Biochemist: The target is a bacterial Knr4/Smi1-like domain-containing protein: MQELIDEIRAADQSGAYPSELPTEAQLVEVEELILIPMPSDLRAFQLTVSNVICGSLEPVTISDPYLHTYLPEVAATAWSLGLPREFIPICQNGDNFYFISQEGEIGYWQGQEDLVPEWDTIWDWASEVWMQS

The starting nanobody, numbered sequentially along its chain, is: QVQLVESGGGMVQPGGSLRLSCAASGFTLSKYAMHWVRRAPGKGPEWVSTITKRTGKTYYADSVKGRFTISRDNAKNTLYLQMNSLKPEDTALYYCAKRIPGSIGGGLPGLYWGQGTQVTVSS

Modelled complex:
Amino acid sequence: MQELIDEIRAADQSGAYPSELPTEAQLVEVEELILIPMPSDLRAFQLTVSNVICGSLEPVTISDPYLHTYLPEVAATAWSLGLPREFIPICQNGDNFYFISQEGEIGYWQGQEDLVPEWDTIWDWASEVWMQS
Amino acid sequence: QVQLVESGGGMVQPGGSLRLSCAASGFTLSKYAMHWVRRAPGKGPEWVSTITKRTGKTYYADSVKGRFTISRDNAKNTLYLQMNSLKPEDTALYYCAKRIPGSIGGGLPGLYWGQGTQVTVSS
Repeated sequence: MQELIDEIRAADQSGAYPSELPTEAQLVEVEELILIPMPSDLRAFQLTVSNVICGSLEPVTISDPYLHTYLPEVAATAWSLGLPREFIPICQNGDNFYFISQEGEIGYWQGQEDLVPEWDTIWDWASEVWMQS
Repeated sequence: QVQLVESGGGMVQPGGSLRLSCAASGFTLSKYAMHWVRRAPGKGPEWVSTITKRTGKTYYADSVKGRFTISRDNAKNTLYLQMNSLKPEDTALYYCAKRIPGSIGGGLPGLYWGQGTQVTVSS
């Protein structure tokens, strides 16, 4: 995990003014807004690498409510489109979403298809999909 | 070069069993989630089963749950699908598959497939 965090941070393309990472208090506030706990790997991702910009995909963020990636807004969109409430979107791709289960597994939702996790952790998804995007 | 070679198909009667194998070369099978996909005559591809990379958790389509078992042998770099209680509806070409690195999306789009092995269930 720490080795992947270091690799992700090294890939950052933010330039001179990177966004701030969120605080624990902001994580709690977002959990209260979405009314579902964040899995521990999503919390760790948010606290360590959520301000990294790499590739073409933009994972959800929690530190700035004005960004289009703000998790409560992305979740509202995904749930209104039919993503089941037990899943939290972690990255929007058009009308489709990568999601995290309460067990920490990652899948890709495309509407009415079966919801089958494909990646064991958000870290596997970050290294195999996000950083390669 | 990545290769996936499926084998073990054949003709069986309803209620029979088959074990499919998928020999992988050009990559280490245990470093990827691996999938079985099937294509029935005149139909599009259907996801059958997945085994995840790190934990080895297994997932199945509702149509095969309880009858099929996905597994792998990392020492032989080989993926398996044990198919029990076979039904005529299971007749299809069966493929093993892995995600193409860097592909955006999930599920069936962006998978690299082998050539497939035919399973025919009929009396």

All structures and outcomes here come from comparing computed predictions, not from measurements.

The first round is S103N in CDR3. What does it do?

Structural biologist: S103 only grazes the target's Y98 and V129. The mutation ranks worse than the start. The variant has no reliable modelled pose, so the contacts cannot explain why.

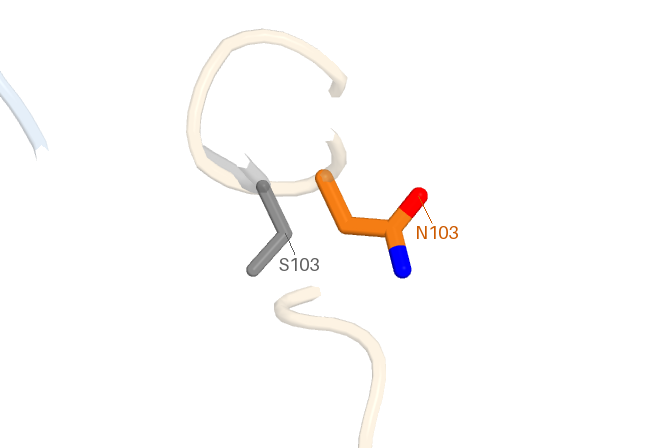
S103N is overlaid on the earlier pose, with the old side chain gray and the new one orange; target residues, otherwise blue, are too distant to appear. Here and below, any dashes link polar atoms that lie close in one sampled model; the text counts only contacts that most of the models share.

Biochemist: What about G105F, in the same loop?

Structural biologist: The backbone of G105 hydrogen-bonds to the target's Y98. With phenylalanine, the nanobody is predicted to bind more weakly, and its placement is uncertain. A ring may not fit where the backbone comes so close to the target.

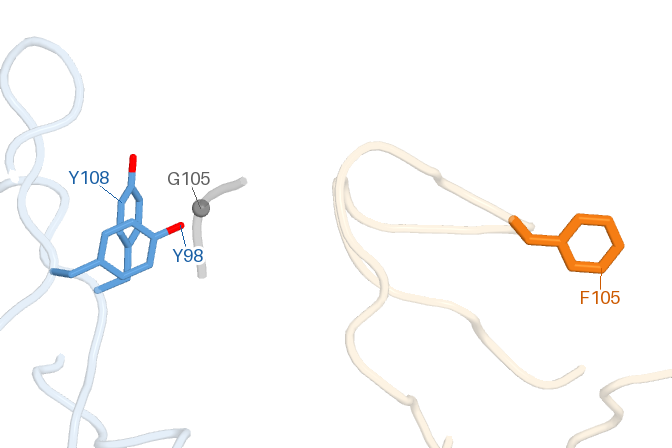
G105F is superimposed on the earlier pose beside target residues Y98 and Y108.

Biochemist: And its neighbour, with G106M?

Structural biologist: G106 lightly contacts the target's Y108, Q110, E118 and W119. The predicted effect is negative. No dependable pose emerges, but glycine probably suits a space too narrow for methionine.

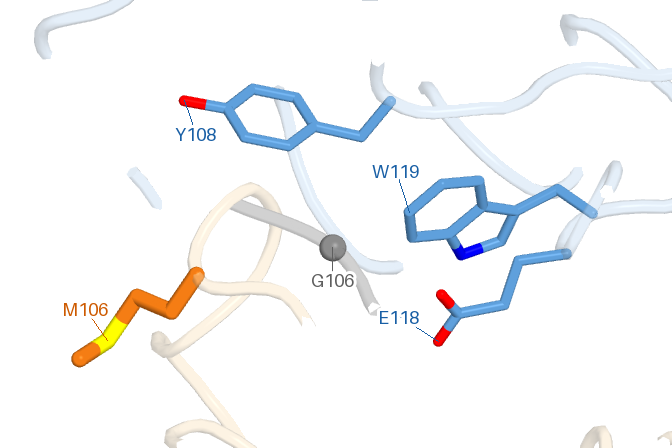
G106M is laid onto the earlier pose with target residues Y108, E118 and W119.

Biochemist: How does G105E fare?

Structural biologist: This again replaces the glycine bonded to the target's Y98. It ranks worse, with no convincing pose, so the start remains the best design so far. Since aromatic and acidic replacements both lose, glycine's small size or backbone freedom is probably what matters.

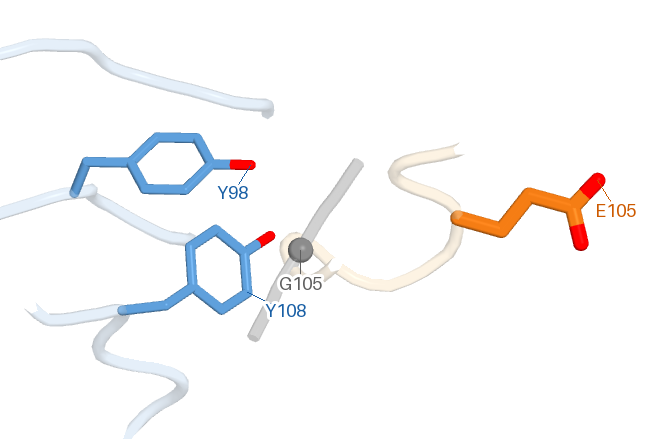
G105E is overlaid on the earlier pose near target residues Y98 and Y108.

Biochemist: Further along CDR3, what happens with P109E?

Structural biologist: P109 just brushes the target's Q110. The mutation brings a large predicted gain and is carried forward. Glutamate also only brushes Q110, while the binder's I104 gains packing against target N93, and its G107 loses a backbone hydrogen bond to target E118. Removing proline may let the loop settle differently, though the contacts at position 109 don't explain the gain.

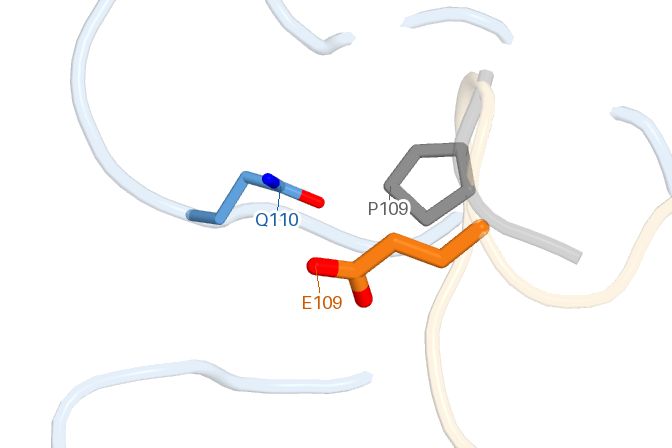
P109E is shown with target residue Q110.

Biochemist: What does H35D do in CDR1?

Structural biologist: H35 rests against the target's E118. Aspartate ranks far worse than the P109E design, and the complex cannot be modelled with confidence. Putting one carboxylate beside another is likely to cause repulsion.

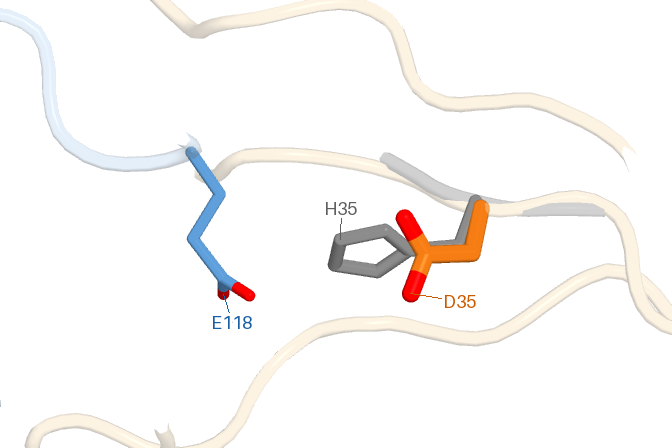
H35D is superimposed on the earlier pose next to target residue E118.

Biochemist: And K53G in CDR2?

Structural biologist: K53 forms salt bridges with the target's D124 and E128, packs against D124, and makes a backbone hydrogen bond to D120. The ranking is essentially unchanged, and the mutation is not kept. Glycine retains only a faint contact with D120. Elsewhere, the binder's H35 gains a hydrogen bond to target E118, which may compensate, or the salt bridges may contribute less than they appear to.

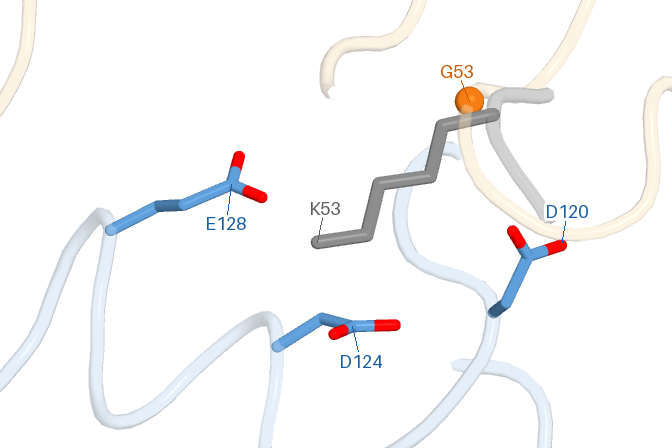
K53G is shown with target residues D120, D124 and E128.

Biochemist: What comes of G106F?

Structural biologist: In the best design so far, G106 skims the target's Y108 and Q110. Phenylalanine is expected to reduce affinity sharply, and it yields no trustworthy pose. Together with methionine's result, that suggests there is little room for bulk here.

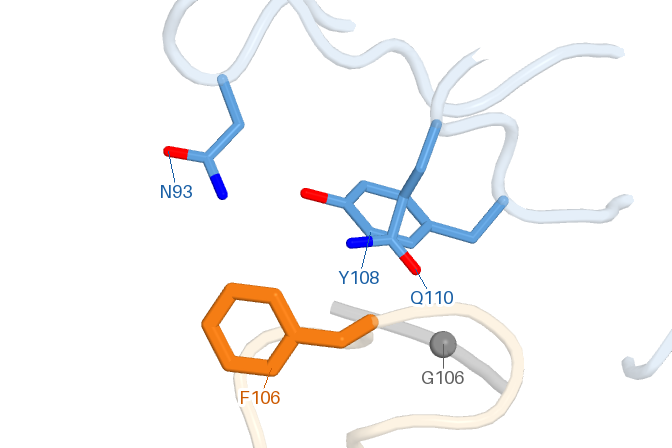
G106F appears with target residues N93, Y108 and Q110.

Biochemist: How about I104Q, also in CDR3?

Structural biologist: I104 nestles against the target's L57, N93 and S133. The predicted loss is large. The variant's binding geometry is unresolved, but a polar amide is plausibly a poor substitute for a hydrophobic side chain against leucine.

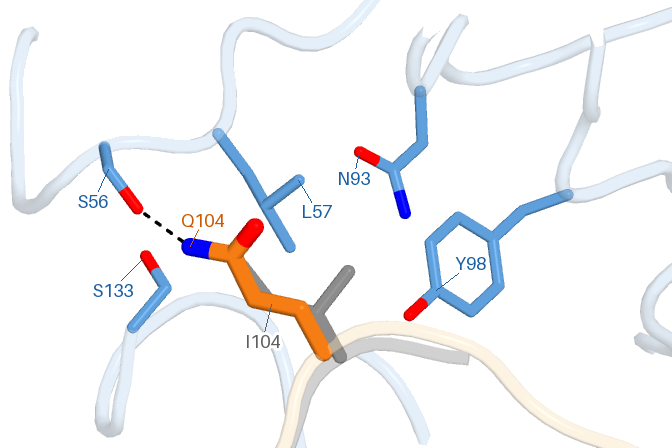
I104Q is shown among target residues S56, L57, N93, Y98 and S133.

Biochemist: Back in CDR1, what does A33N change?

Structural biologist: A33 packs against the target's E118. This variant ranks far worse. Asparagine makes only glancing contacts with target E118, W119 and D120. The binder's H35 also loses its packing on E118, and its K53 and T55 lose hydrogen bonds to D120. The larger side chain seems to unsettle CDR1 and CDR2 together.

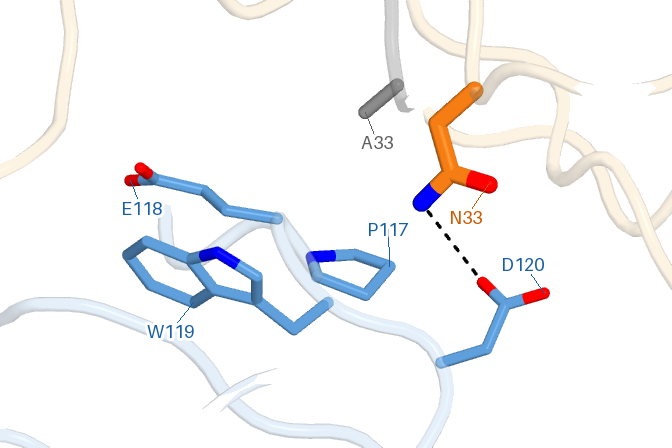
A33N is shown alongside target residues P117, E118, W119 and D120.

Biochemist: What is the result for T50F in CDR2?

Structural biologist: T50 sits against the target's V116. The variant is predicted to bind more weakly. Phenylalanine packs against target E118 instead, while the binder's A33 and H35 lose their packing there and its framework W47 loses packing with V116. The ring probably makes its own contact by crowding out its neighbours.

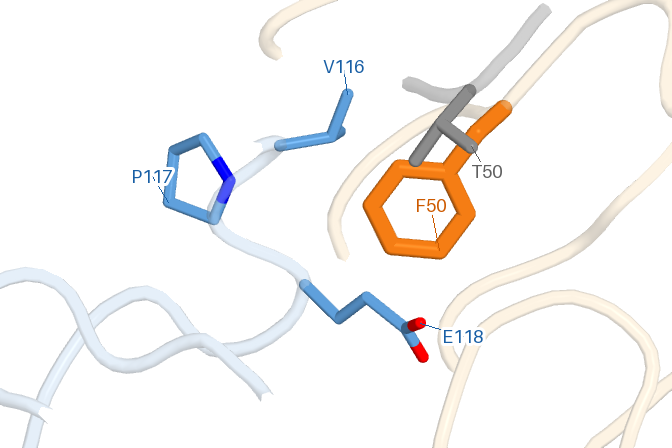
T50F appears with target residues V116, P117 and E118.

Biochemist: And T55S, in the same loop?

Structural biologist: T55 packs against the target's D120 and hydrogen-bonds to it. Serine ranks better, so it joins P109E in the best design so far. It keeps a hydrogen bond to D120 and adds one through its backbone, although the binder's K53 loses its own backbone bond there and I104 loses packing with target S133. Dropping the methyl while keeping the hydroxyl may let the loop fit more comfortably around the aspartate.

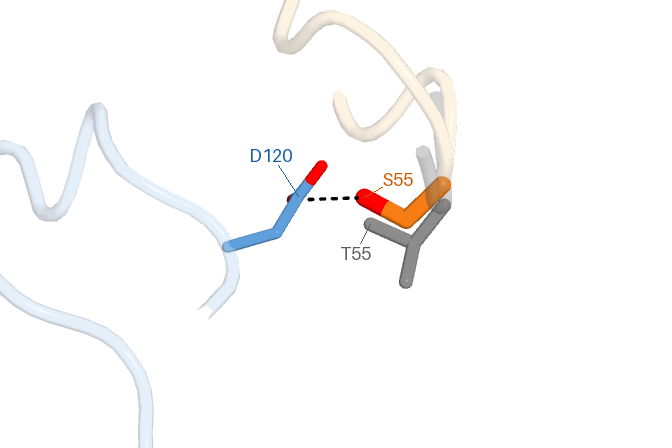
T55S is shown with target residue D120.

Biochemist: What does G102H do in CDR3?

Structural biologist: G102 shares a backbone-to-backbone hydrogen bond with the target's E128. Against the P109E/T55S design, the predicted effect is strongly negative. Histidine gives up that bond, instead packing against and hydrogen-bonding to target Q132. The binder's T50, T52 and K57 lose packing as well. Accommodating a side chain may shift the nanobody, at a cost that new contacts don't repay.

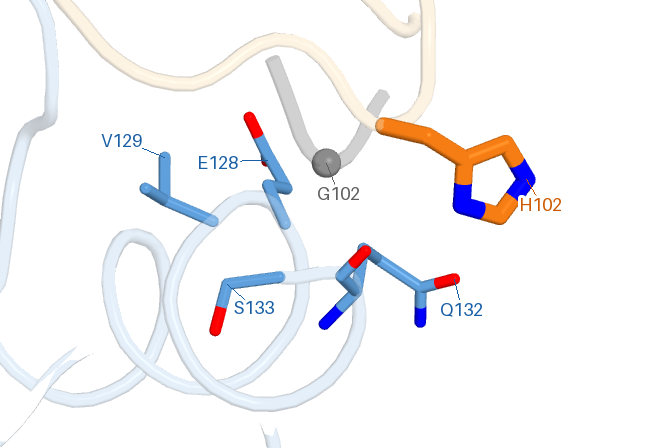
G102H is shown near target residues E128, V129, Q132 and S133.

Biochemist: How does K53V compare?

Structural biologist: At this point K53 packs against the target's D124 and forms salt bridges with D124 and E128. Valine is expected to reduce affinity greatly. It scarcely reaches target D120, and the binder's T50, T52 and K57 lose packing. Lost salt bridges alone are an unlikely explanation, because glycine was tolerated, albeit before T55S. Valine's branching close to the backbone may suit this loop poorly.

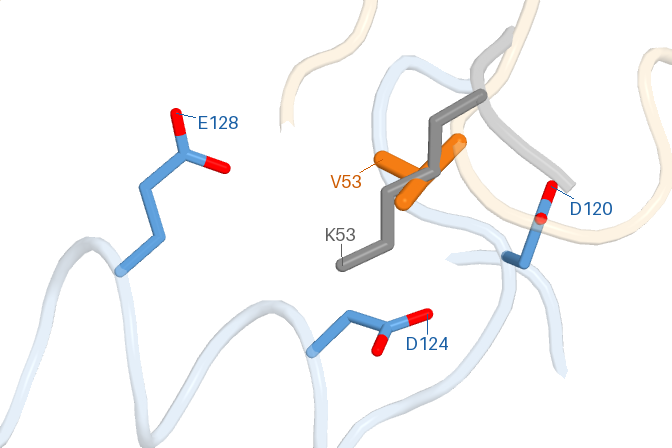
K53V appears with target residues D120, D124 and E128.

Biochemist: And G102M?

Structural biologist: This replaces the glycine whose backbone pairs with that of target E128. It ranks far worse. Methionine lies against target Q132, the backbone bond disappears, and the binder's T52 and I104 lose packing with target E118 and N93, respectively. Histidine and methionine differ chemically yet lose the same bond, which suggests that this close approach depends on glycine.

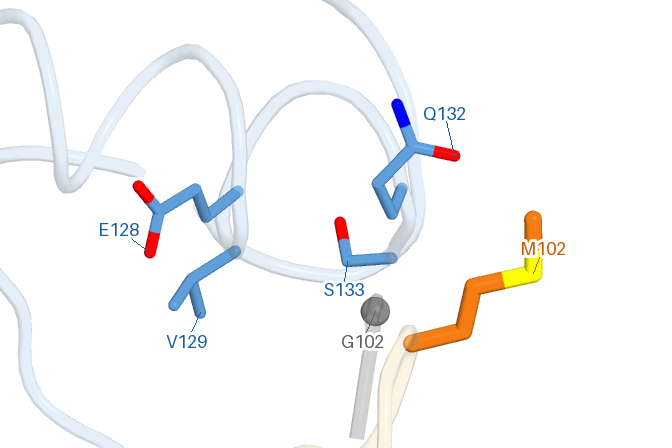
G102M is shown beside target residues E128, V129, Q132 and S133.

Biochemist: Which design is best overall?

Structural biologist: The P109E/T55S design, which ranks far better than the start and has an interface predicted with moderate confidence. Its sequence is: QVQLVESGGGMVQPGGSLRLSCAASGFTLSKYAMHWVRRAPGKGPEWVSTITKRSGKTYYADSVKGRFTISRDNAKNTLYLQMNSLKPEDTALYYCAKRIPGSIGGGLEGLYWGQGTQVTVSS

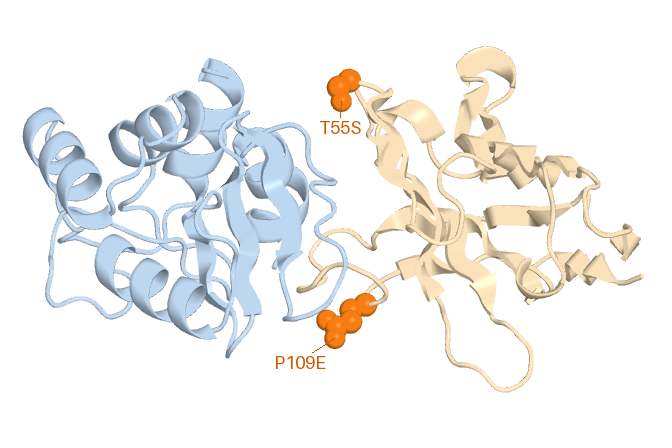
The whole final complex shows the target in pale blue, the binder in pale orange, and the side chains changed by P109E/T55S as orange spheres.

Biochemist: So what does this target want from a binder?

Structural biologist: The predictions favor hydrogen-bond donors and positive charges facing its acidic surface. The binder's T52, S55 and R54 backbone hold the target's loop residue D120, with serine preferred over threonine at 55. Salt bridges link the binder's K53 to the target's helical D124 and E128, R54 to D124, K57 to E105, and R99 to E118. The binder's A33 and H35 also pack against E118, while its W47, T50 and Y59 cover target V116. Several of these positions were never varied, so their roles rest on modelled contacts alone.

In CDR3, the predictions favor hydrophobic I104 against target L57, glutamate over proline at 109, and glycines at 102, 105 and 106, where the backbone approaches the target. They disfavor bulk at those glycines, larger side chains at 33 and 50, aspartate at 35, valine at 53, asparagine at 103 and glutamine at 104.